The binder covers a surface of bacterial 6-carboxy-5,6,7,8-tetrahydropterin synthase formed by helices, a neighbouring strand and nearby loops, with charged and polar side chains scattered among hydrophobic ones.

Target sequence: MAYRICKMIEIESGHMLSKHPANCKFPHGHSRKIEILLEADTLDKNDMVCDFAILKELMKNFLNNFDHALCINTSDPMYDTLKKAYGERIIGFEKQDPTTEVVAKLIFDKIKENLDAYCKHPKISFPIATSVRLKRVRVWETSTSWAEYEE

The starting design, a 94-residue minibinder: GRKFYLNLFNDSMDVKKRGMSISIYDEKGNEVVDGEITQDVDGSDEDIEIDVQLMESVDPSDIPLVKKAKAKALKAAKKALKKQKSVVLDIEVN

Predicted starting complex, target first:
């Protein structure tokens, strides 16, 4: 038996898949929805898994990093040229194609680190369930297709 | 002394940069400081860019204490940046 909460964020995000045999190796973009799911066996003192403000805090900077940015494998021959031209708008993935699956796992790992740090020292005004865990990150590539990572 | 809560989150997504976001909250849960520090991965510690601001909503009478909290937070943030690990801390100032 578990309680769950989910927060969804929408961004405009691009990528290039260097290993793809066809059109996905060229720059292209998606309107992506990113779902963050927390789970807990018990509730906190306010009868919540946590306040949604905490969930927003754990992810607030991800929007800035991905929104209107292009994800690219650092081994792509265009990486250095694009990075020189567009700087922070280019997110390099170290020798790995930024597939939707890879992006989902990267987001999962970042949020899990933030959640783990928060759980060690929760703010007095924003409690969090002691059994809380990051269950899943799902990234929608289109309105009908997604990839996810869960633990 | 006055107590503040510091969130240091490792939100960097760029392989060429290290970064830590900084958020400081007062005991009532109001955000009083927000920002980030960043560093090129091949840069020196002296090349750390700091973009950290007091919130405009901070009561003028609290500004000296919030500035002290910001200074302590920046010191902690530089340590967290080197370790590339998120941390949440209590900050106490007088």
């Amino acid at each position: 038996m578990a309680y769950r909460i989910c927060k969804m964020i929408e961004i405009e995000s691009g990528h290039m898949l260097s290993k793809h045999p066809a059109n996905c190796k060229f720059p292209h973009g998606h309107s992506r929805k990113i779902e963050i799911l927390l789970e807990a066996d018990t509730l906190d003192k306010n009868d919540m898994v946590c306040d949604f403000a905490i969930l927003k805090e754990l992810m607030k900077n991800f929007l800035n990093n991905f929104d209107h940015a292009l994800c690219i494998n650092t081994s792509d021959p265009m990486y250095d040229t694009l990075k020189k031209a567009y700087g922070e708008r280019i997110i390099g993935f170290e020798k790995q194609d930024p597939t939707t699956e890879v992006v989902a796992k990267l987001i999962f790992d970042k949020i899990k680190e933030n959640l783990d740090a928060y759980c060690k020292h929760p703010k007095i005004s924003f409690p969090i369930a002691t059994s809380v865990r990051l269950k899943r990150v799902r990234v929608w590539e289109t309105s009908t297709s997604w990839a996810e990572y869960e633990e | 002394g006055r107590k503040f809560y510091l969130n240091l989150f490792n939100d960097s997504m760029d392989v060429k940069k290290r970064g830590m976001s900084i958020s400081i909250y007062d005991e009532k849960g109001n955000e009083v400081v927000d920002g980030e520090i960043t560093q090129d991965v091949d840069g020196s510690d002296e090349d750390i860019e700091i973009d950290v601001q007091l919130m405009e909503s901070v009561d003028p009478s609290d500004i000296p204490l919030v500035k002290k909290a910001k200074a302590k937070a920046l010191k902690a943030a530089k340590k967290a940046l080197k370790k590339q690990k998120s941390v949440v801390l209590d900050i106490e100032v007088n």

Every structure and effect described here comes from a computer model, and none has been measured. Each trial edits the parent, meaning the best binder so far.

The first trial is D11S, in a binder loop where Asp11 hydrogen-bonds to the target's Asn61 and, through its backbone, to Asn65. The edit is predicted to boost binding, so it is kept. Ser11 retains the backbone bond and rests against target Phe62, while binder Phe9 gains target Tyr118 and binder Asn10 gains target Lys110 and Glu113. A small, uncharged residue probably lets this stretch settle closer.

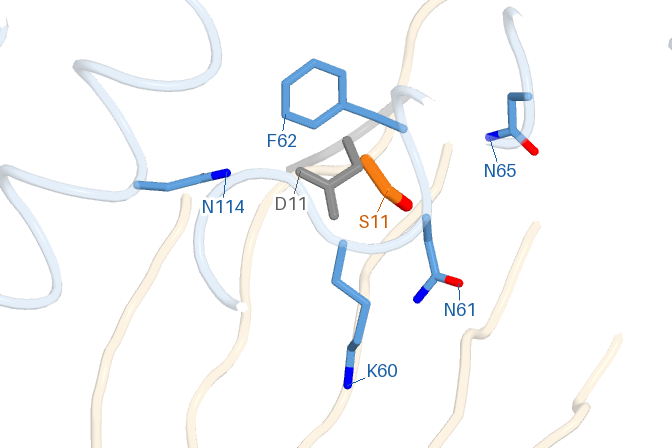
D11S near target Asn61, Phe62 and Asn65, with the old side chain gray, the new one orange and target residues blue. These views use one predicted model apiece and draw its polar contacts as dashes; only those that persist from model to model count as bonds in the text.

Next come N10Y, I22W, Y25K and V88L together. On the binder's strands, Asn10 hydrogen-bonds to target Lys110, Glu113 and Asn114, Ile22 makes a backbone bond to Lys60, Tyr25 contacts Glu57, Lys123 and Phe126, and Val88 sits against Tyr118 and His121. Predicted binding is much weaker. Tyr10 loses the bonds to Lys110 and Glu113, Trp22 only grazes Lys60, and Lys25 trades aromatic packing for a salt bridge to Glu57. Leu88 adds target Ala117. The lost bonds and packing may outweigh the gains, but no single edit can be blamed.

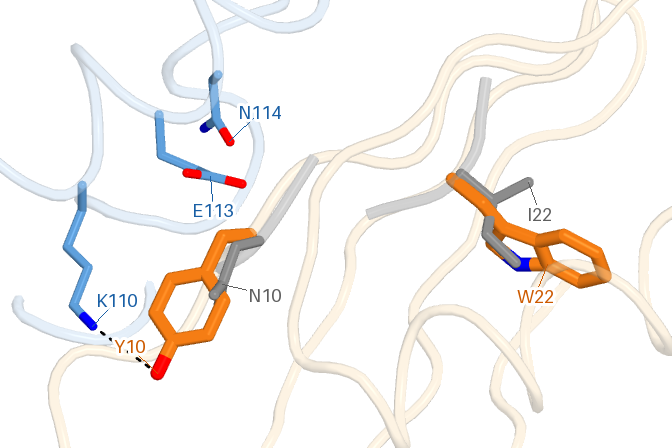
N10Y and I22W, with target Lys110, Glu113 and Asn114.

V15P changes a loop valine that touches target Gly92 and Glu94 and shares a backbone hydrogen bond with Gly92. The modelled interaction is about as strong as before, and the parent stays. Proline has no amide hydrogen to donate and keeps only the packing on Gly92, which suggests that this bond is dispensable.

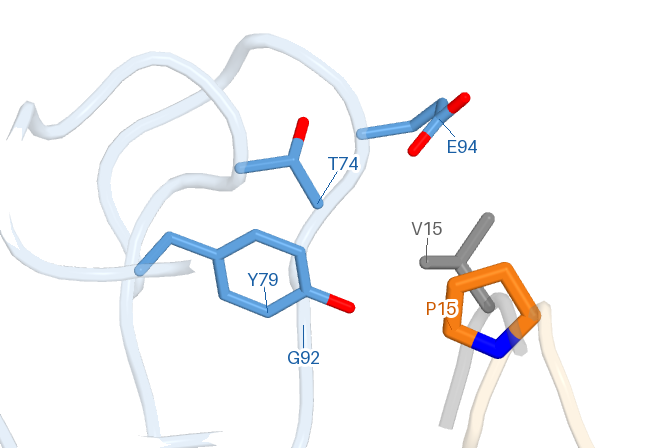
V15P beside target Thr74, Tyr79, Gly92 and Glu94.

The fourth trial combines F9M, S23I, S86N and V88M. Binder Phe9 lies against target Glu57, Leu58, Asn114 and Tyr118. Ser23 hydrogen-bonds to Glu57 and Lys60, Ser86 does so to Glu113 and Asn114, and Val88 touches Tyr118 and His121. This variant is far less likely to bind, by the model. It cannot be placed reliably on the target, so there are no new contacts to interpret. Disturbing several anchors at once may be too much.

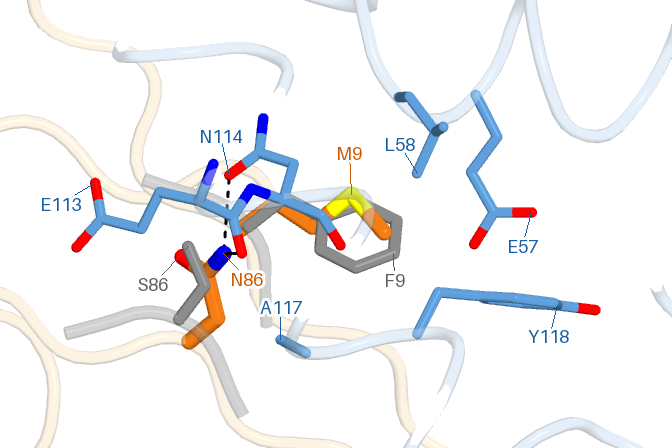
S86N and F9M, with target Glu57, Leu58, Glu113, Asn114 and Tyr118.

S21I replaces a serine on the binder's second strand that hydrogen-bonds to target Asn61. The swap is predicted to destabilize the complex severely. Ile21 touches Asn61 and Phe62 but cannot make the side-chain bond. Binder Phe9 also loses target Tyr118, and binder Asn10 loses its backbone bond to Asn114, so the branched side chain may push the neighbouring strand out of place.

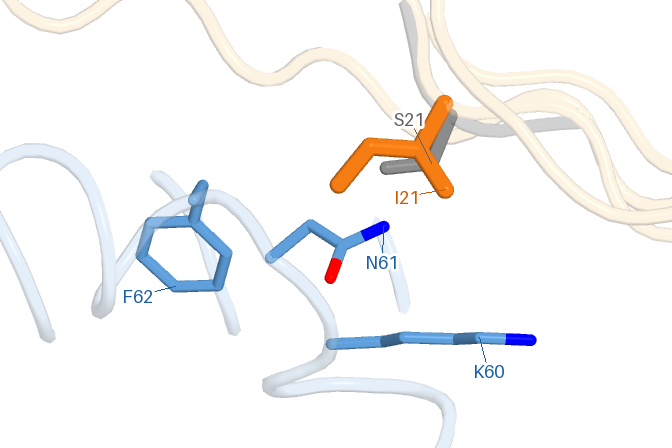
S21I next to target Lys60, Asn61 and Phe62.

With D14Y the edit is to loop residue Asp14, which forms a salt bridge with target Lys83, touches Ile91 and hydrogen-bonds to the Gly92 backbone. The modelled interaction gets weaker. Tyr14 keeps only Ile91, and binder Val15 loses its bond to Gly92. The large ring seems to give up polar contacts without finding new packing in return.

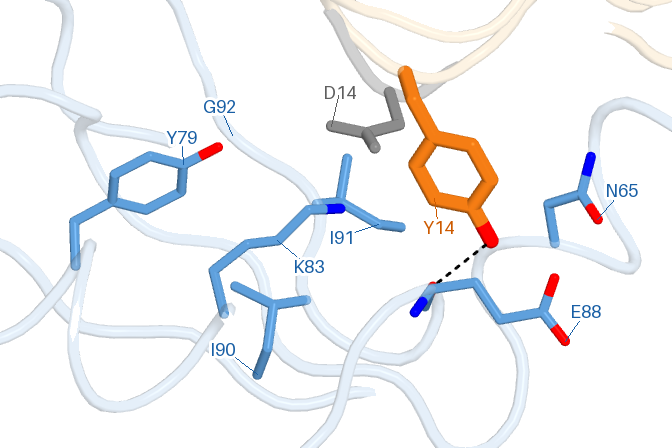
D14Y among target Tyr79, Lys83, Ile91 and Gly92.

N7H alters a first-strand asparagine that only brushes target Glu57, Tyr118 and Lys123. Predicted binding is essentially unchanged, and the edit is not adopted. His7 hydrogen-bonds to Glu57 and target Ser125 and leans on Tyr118, but binder Tyr5 and Tyr25 both lose Lys123. Gains and losses may cancel.

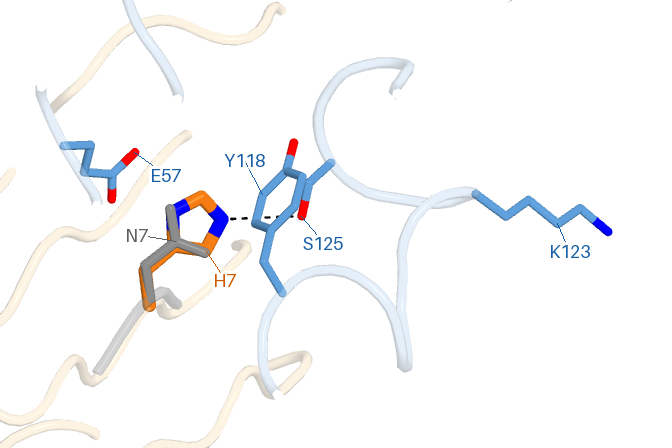
N7H with target Glu57, Tyr118, Lys123 and Ser125.

G35S adds a side chain on the third strand, where Gly35 makes only glancing contact with target Asn61. This is predicted to diminish binding. Ser35 has no stable contact with the target, and the interface offers no clear explanation. The binder's own fold may prefer glycine here.

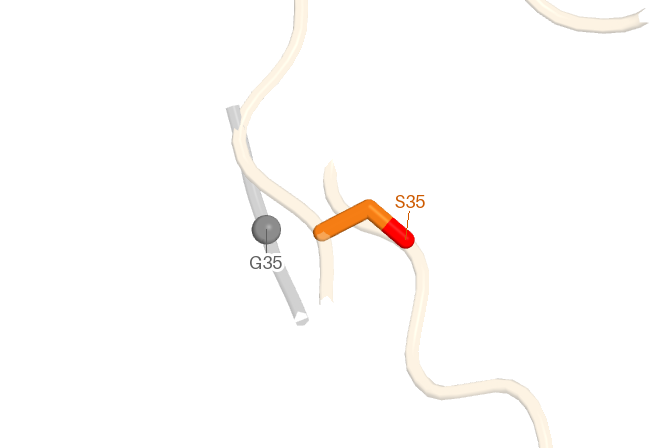
G35S, with no target residue near enough to be drawn.

D14P returns to binder Asp14 and its contacts with target Lys83, Ile91 and Gly92. Proline is predicted to stabilize the complex, and this design becomes the parent. Pro14 nestles against target Ile91, Phe93 and Leu106, taking over the Leu106 contact from binder Met13. The salt bridge and Val15's backbone bond to Gly92 are gone. A compact ring apparently fits this hydrophobic patch well enough to repay both, and it may also stiffen the loop.

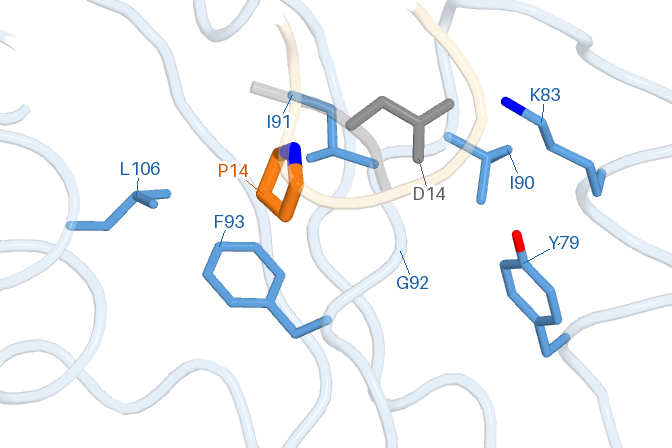
D14P with target Lys83, Ile91, Phe93 and Leu106.

P14F then replaces that proline, which sits on target Ile91, Phe93 and Leu106. Predicted binding is far weaker. Phe14 reaches Phe93 and Leu106 but misses Ile91, and binder Asn10 loses its bond to target Lys110. Taken with the tyrosine result, this suggests that hydrophobicity alone is not enough and that aromatic rings fit poorly here.

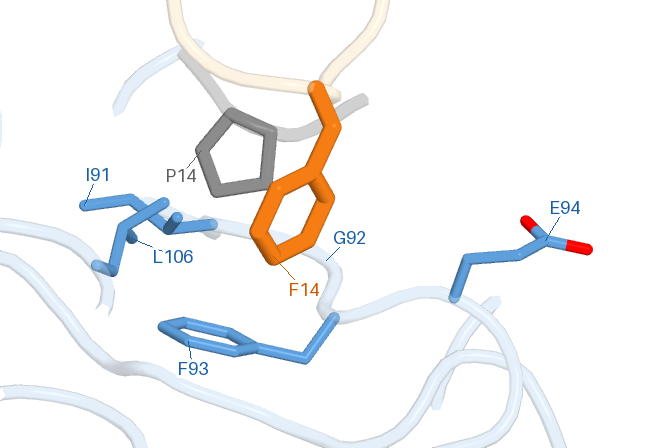
P14F against target Ile91, Phe93 and Leu106.

The next trial groups F9M, S23Q, D34N and E36R. In the parent, Phe9 contacts target Glu57, Leu58, Asn114 and Tyr118, Ser23 bonds to Glu57 and Lys60, Asp34 pairs with Lys60, and Glu36 touches Asn61. The set is predicted to diminish binding sharply. Met9 loses Glu57, Gln23 touches Glu57 without either hydrogen bond, and Asn34 has no lasting contact, although Arg36 bonds to target Asn65. Stripping partners from Glu57 and Lys60 is a plausible cause, but the edits are not separated.

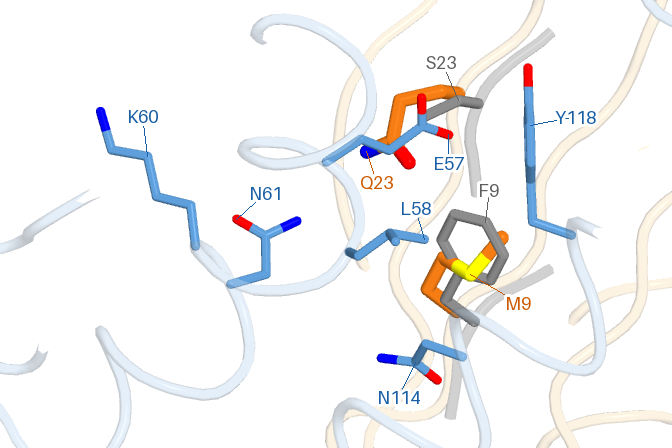
F9M and S23Q, with target Glu57, Leu58, Lys60, Asn114 and Tyr118.

F9L, K16R, Y25N and S86T also arrive as a group. Binder Phe9 has the same partners as before, Lys16 skims target Tyr79 and Lys83, Tyr25 contacts Glu57 and Phe126, and Ser86 bonds to Glu113 and Asn114. The model rates this design much less likely to bind. Leu9 no longer reaches target Tyr118, and Asn25 leaves its predecessor's partners for Lys123. Arg16 touches Lys83, while Thr86 preserves the serine's bonds. Losing the aromatic rings is a reasonable suspect, though unproven.

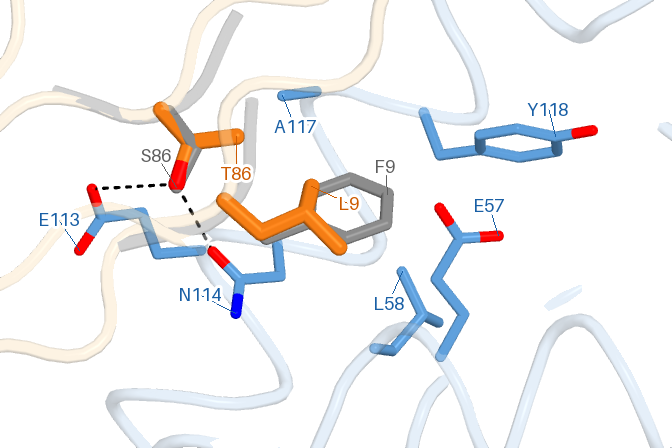
S86T and F9L near target Leu58, Glu113, Asn114 and Tyr118.

Another trial makes N7A, S11H, V15D and G29F. In this parent, Asn7 bonds to target Glu57 and touches Tyr118, Ser11 rests on Asn61 and Phe62, Val15 lies against Thr74, Gly92, Phe93 and Glu94, and Gly29 grazes Phe126. The modelled interaction gets far weaker. Ala7 loses touch with the target, and Asp15 exchanges most of the valine's packing for a salt bridge to target Lys83 and a backbone bond to Gly92. His11 adds a bond to target Asn65, and Phe29 meets Phe126. Binder Phe9 and Asn10 lose Tyr118 and Lys110 respectively, so the new contacts may come at the cost of the first strand's fit.

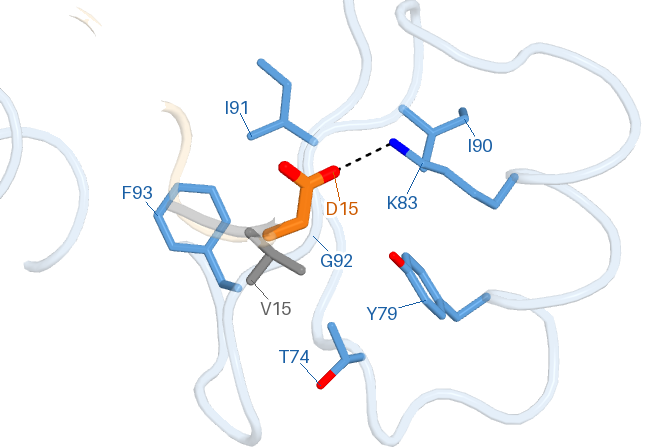
V15D with target Thr74, Lys83, Gly92 and Phe93.

K17R edits a second-strand lysine that forms a salt bridge with target Glu88 and hydrogen-bonds to Asn65. Predicted binding holds level, so the parent is retained. Arg17 keeps the salt bridge but not the Asn65 bond, which suggests that either positive side chain serves.

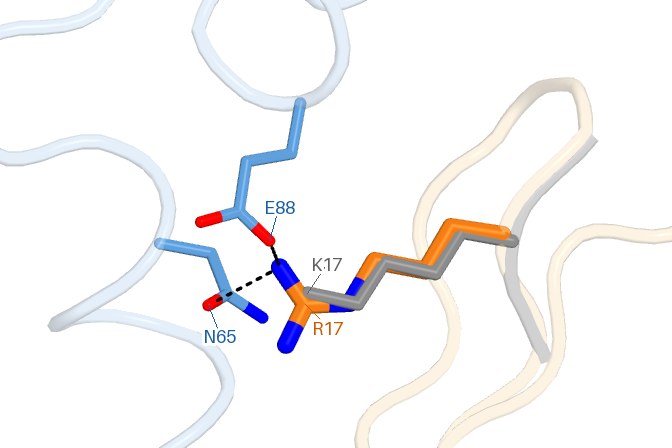
K17R beside target Asn65 and Glu88.

N7M, K17R, E31R and V87T are then made together. Binder Asn7 contacts target Glu57 and Tyr118, Lys17 contacts Asn65 and Glu88, Glu31 lies at the edge of Lys60, and Val87 brushes Ala117. The combination is predicted to boost binding, and it is kept. Met7 gives up the hydrogen bond but packs against target Ile54 as well as Glu57 and Tyr118. Arg31 forms a salt bridge with Glu57 despite the like charge of nearby Lys60, and binder Asp90 now pairs with target Lys123. Arg17 and Thr87 keep their predecessors' contacts. Since K17R alone was neutral, the added packing and salt bridges are likelier explanations, though none is isolated.

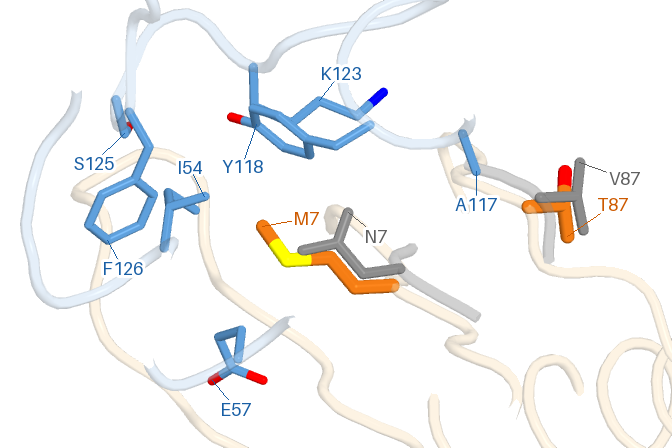
N7M and V87T, with target Ile54, Glu57, Ala117 and Tyr118.

This design is the best overall, carrying N7M, D11S, D14P, K17R, E31R and V87T. Its interface is modelled with confidence, and its predicted binding is far stronger than that of the starting design.

Final sequence: GRKFYLMLFNSSMPVKRRGMSISIYDEKGNRVVDGEITQDVDGSDEDIEIDVQLMESVDPSDIPLVKKAKAKALKAAKKALKKQKSTVLDIEVN

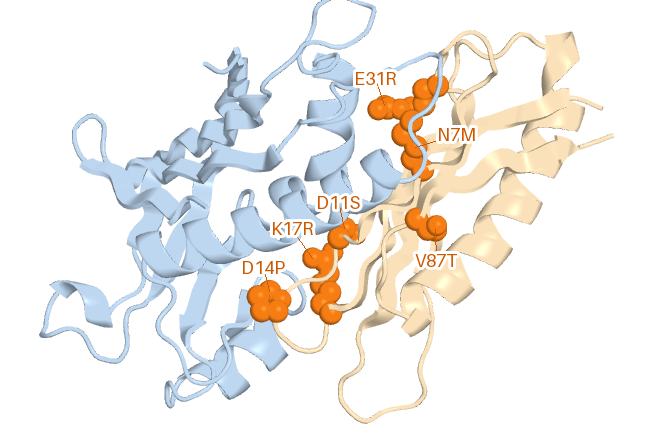
The final complex, with the target pale blue, the binder pale orange and side chains that differ from the start as orange spheres.

On this target, the predictions favor hydrophobic side chains of the right shape in two areas. Binder Met7 and Phe9 cover target Ile54, Leu58 and Tyr118, while the loop of Met13, Pro14 and Val15 covers target Phe62, Phe66, Ile91, Phe93 and Leu106. The clearest single-edit evidence supports proline at binder position 14, serine at 11 and 21, and glycine at 35.

The favored designs also supply the target's polar residues with partners. Binder Asn10 and Ser86 bond around target Lys110, Glu113 and Asn114, binder Ser23, Tyr25 and Asp34 engage target Glu57 and Lys60, and a positive residue at binder position 17 meets target Glu88. The predictions argue against aromatics at binder position 14 and isoleucine at 21. They also discourage replacing Phe9, Ser23 or Tyr25, although those were only changed alongside other edits.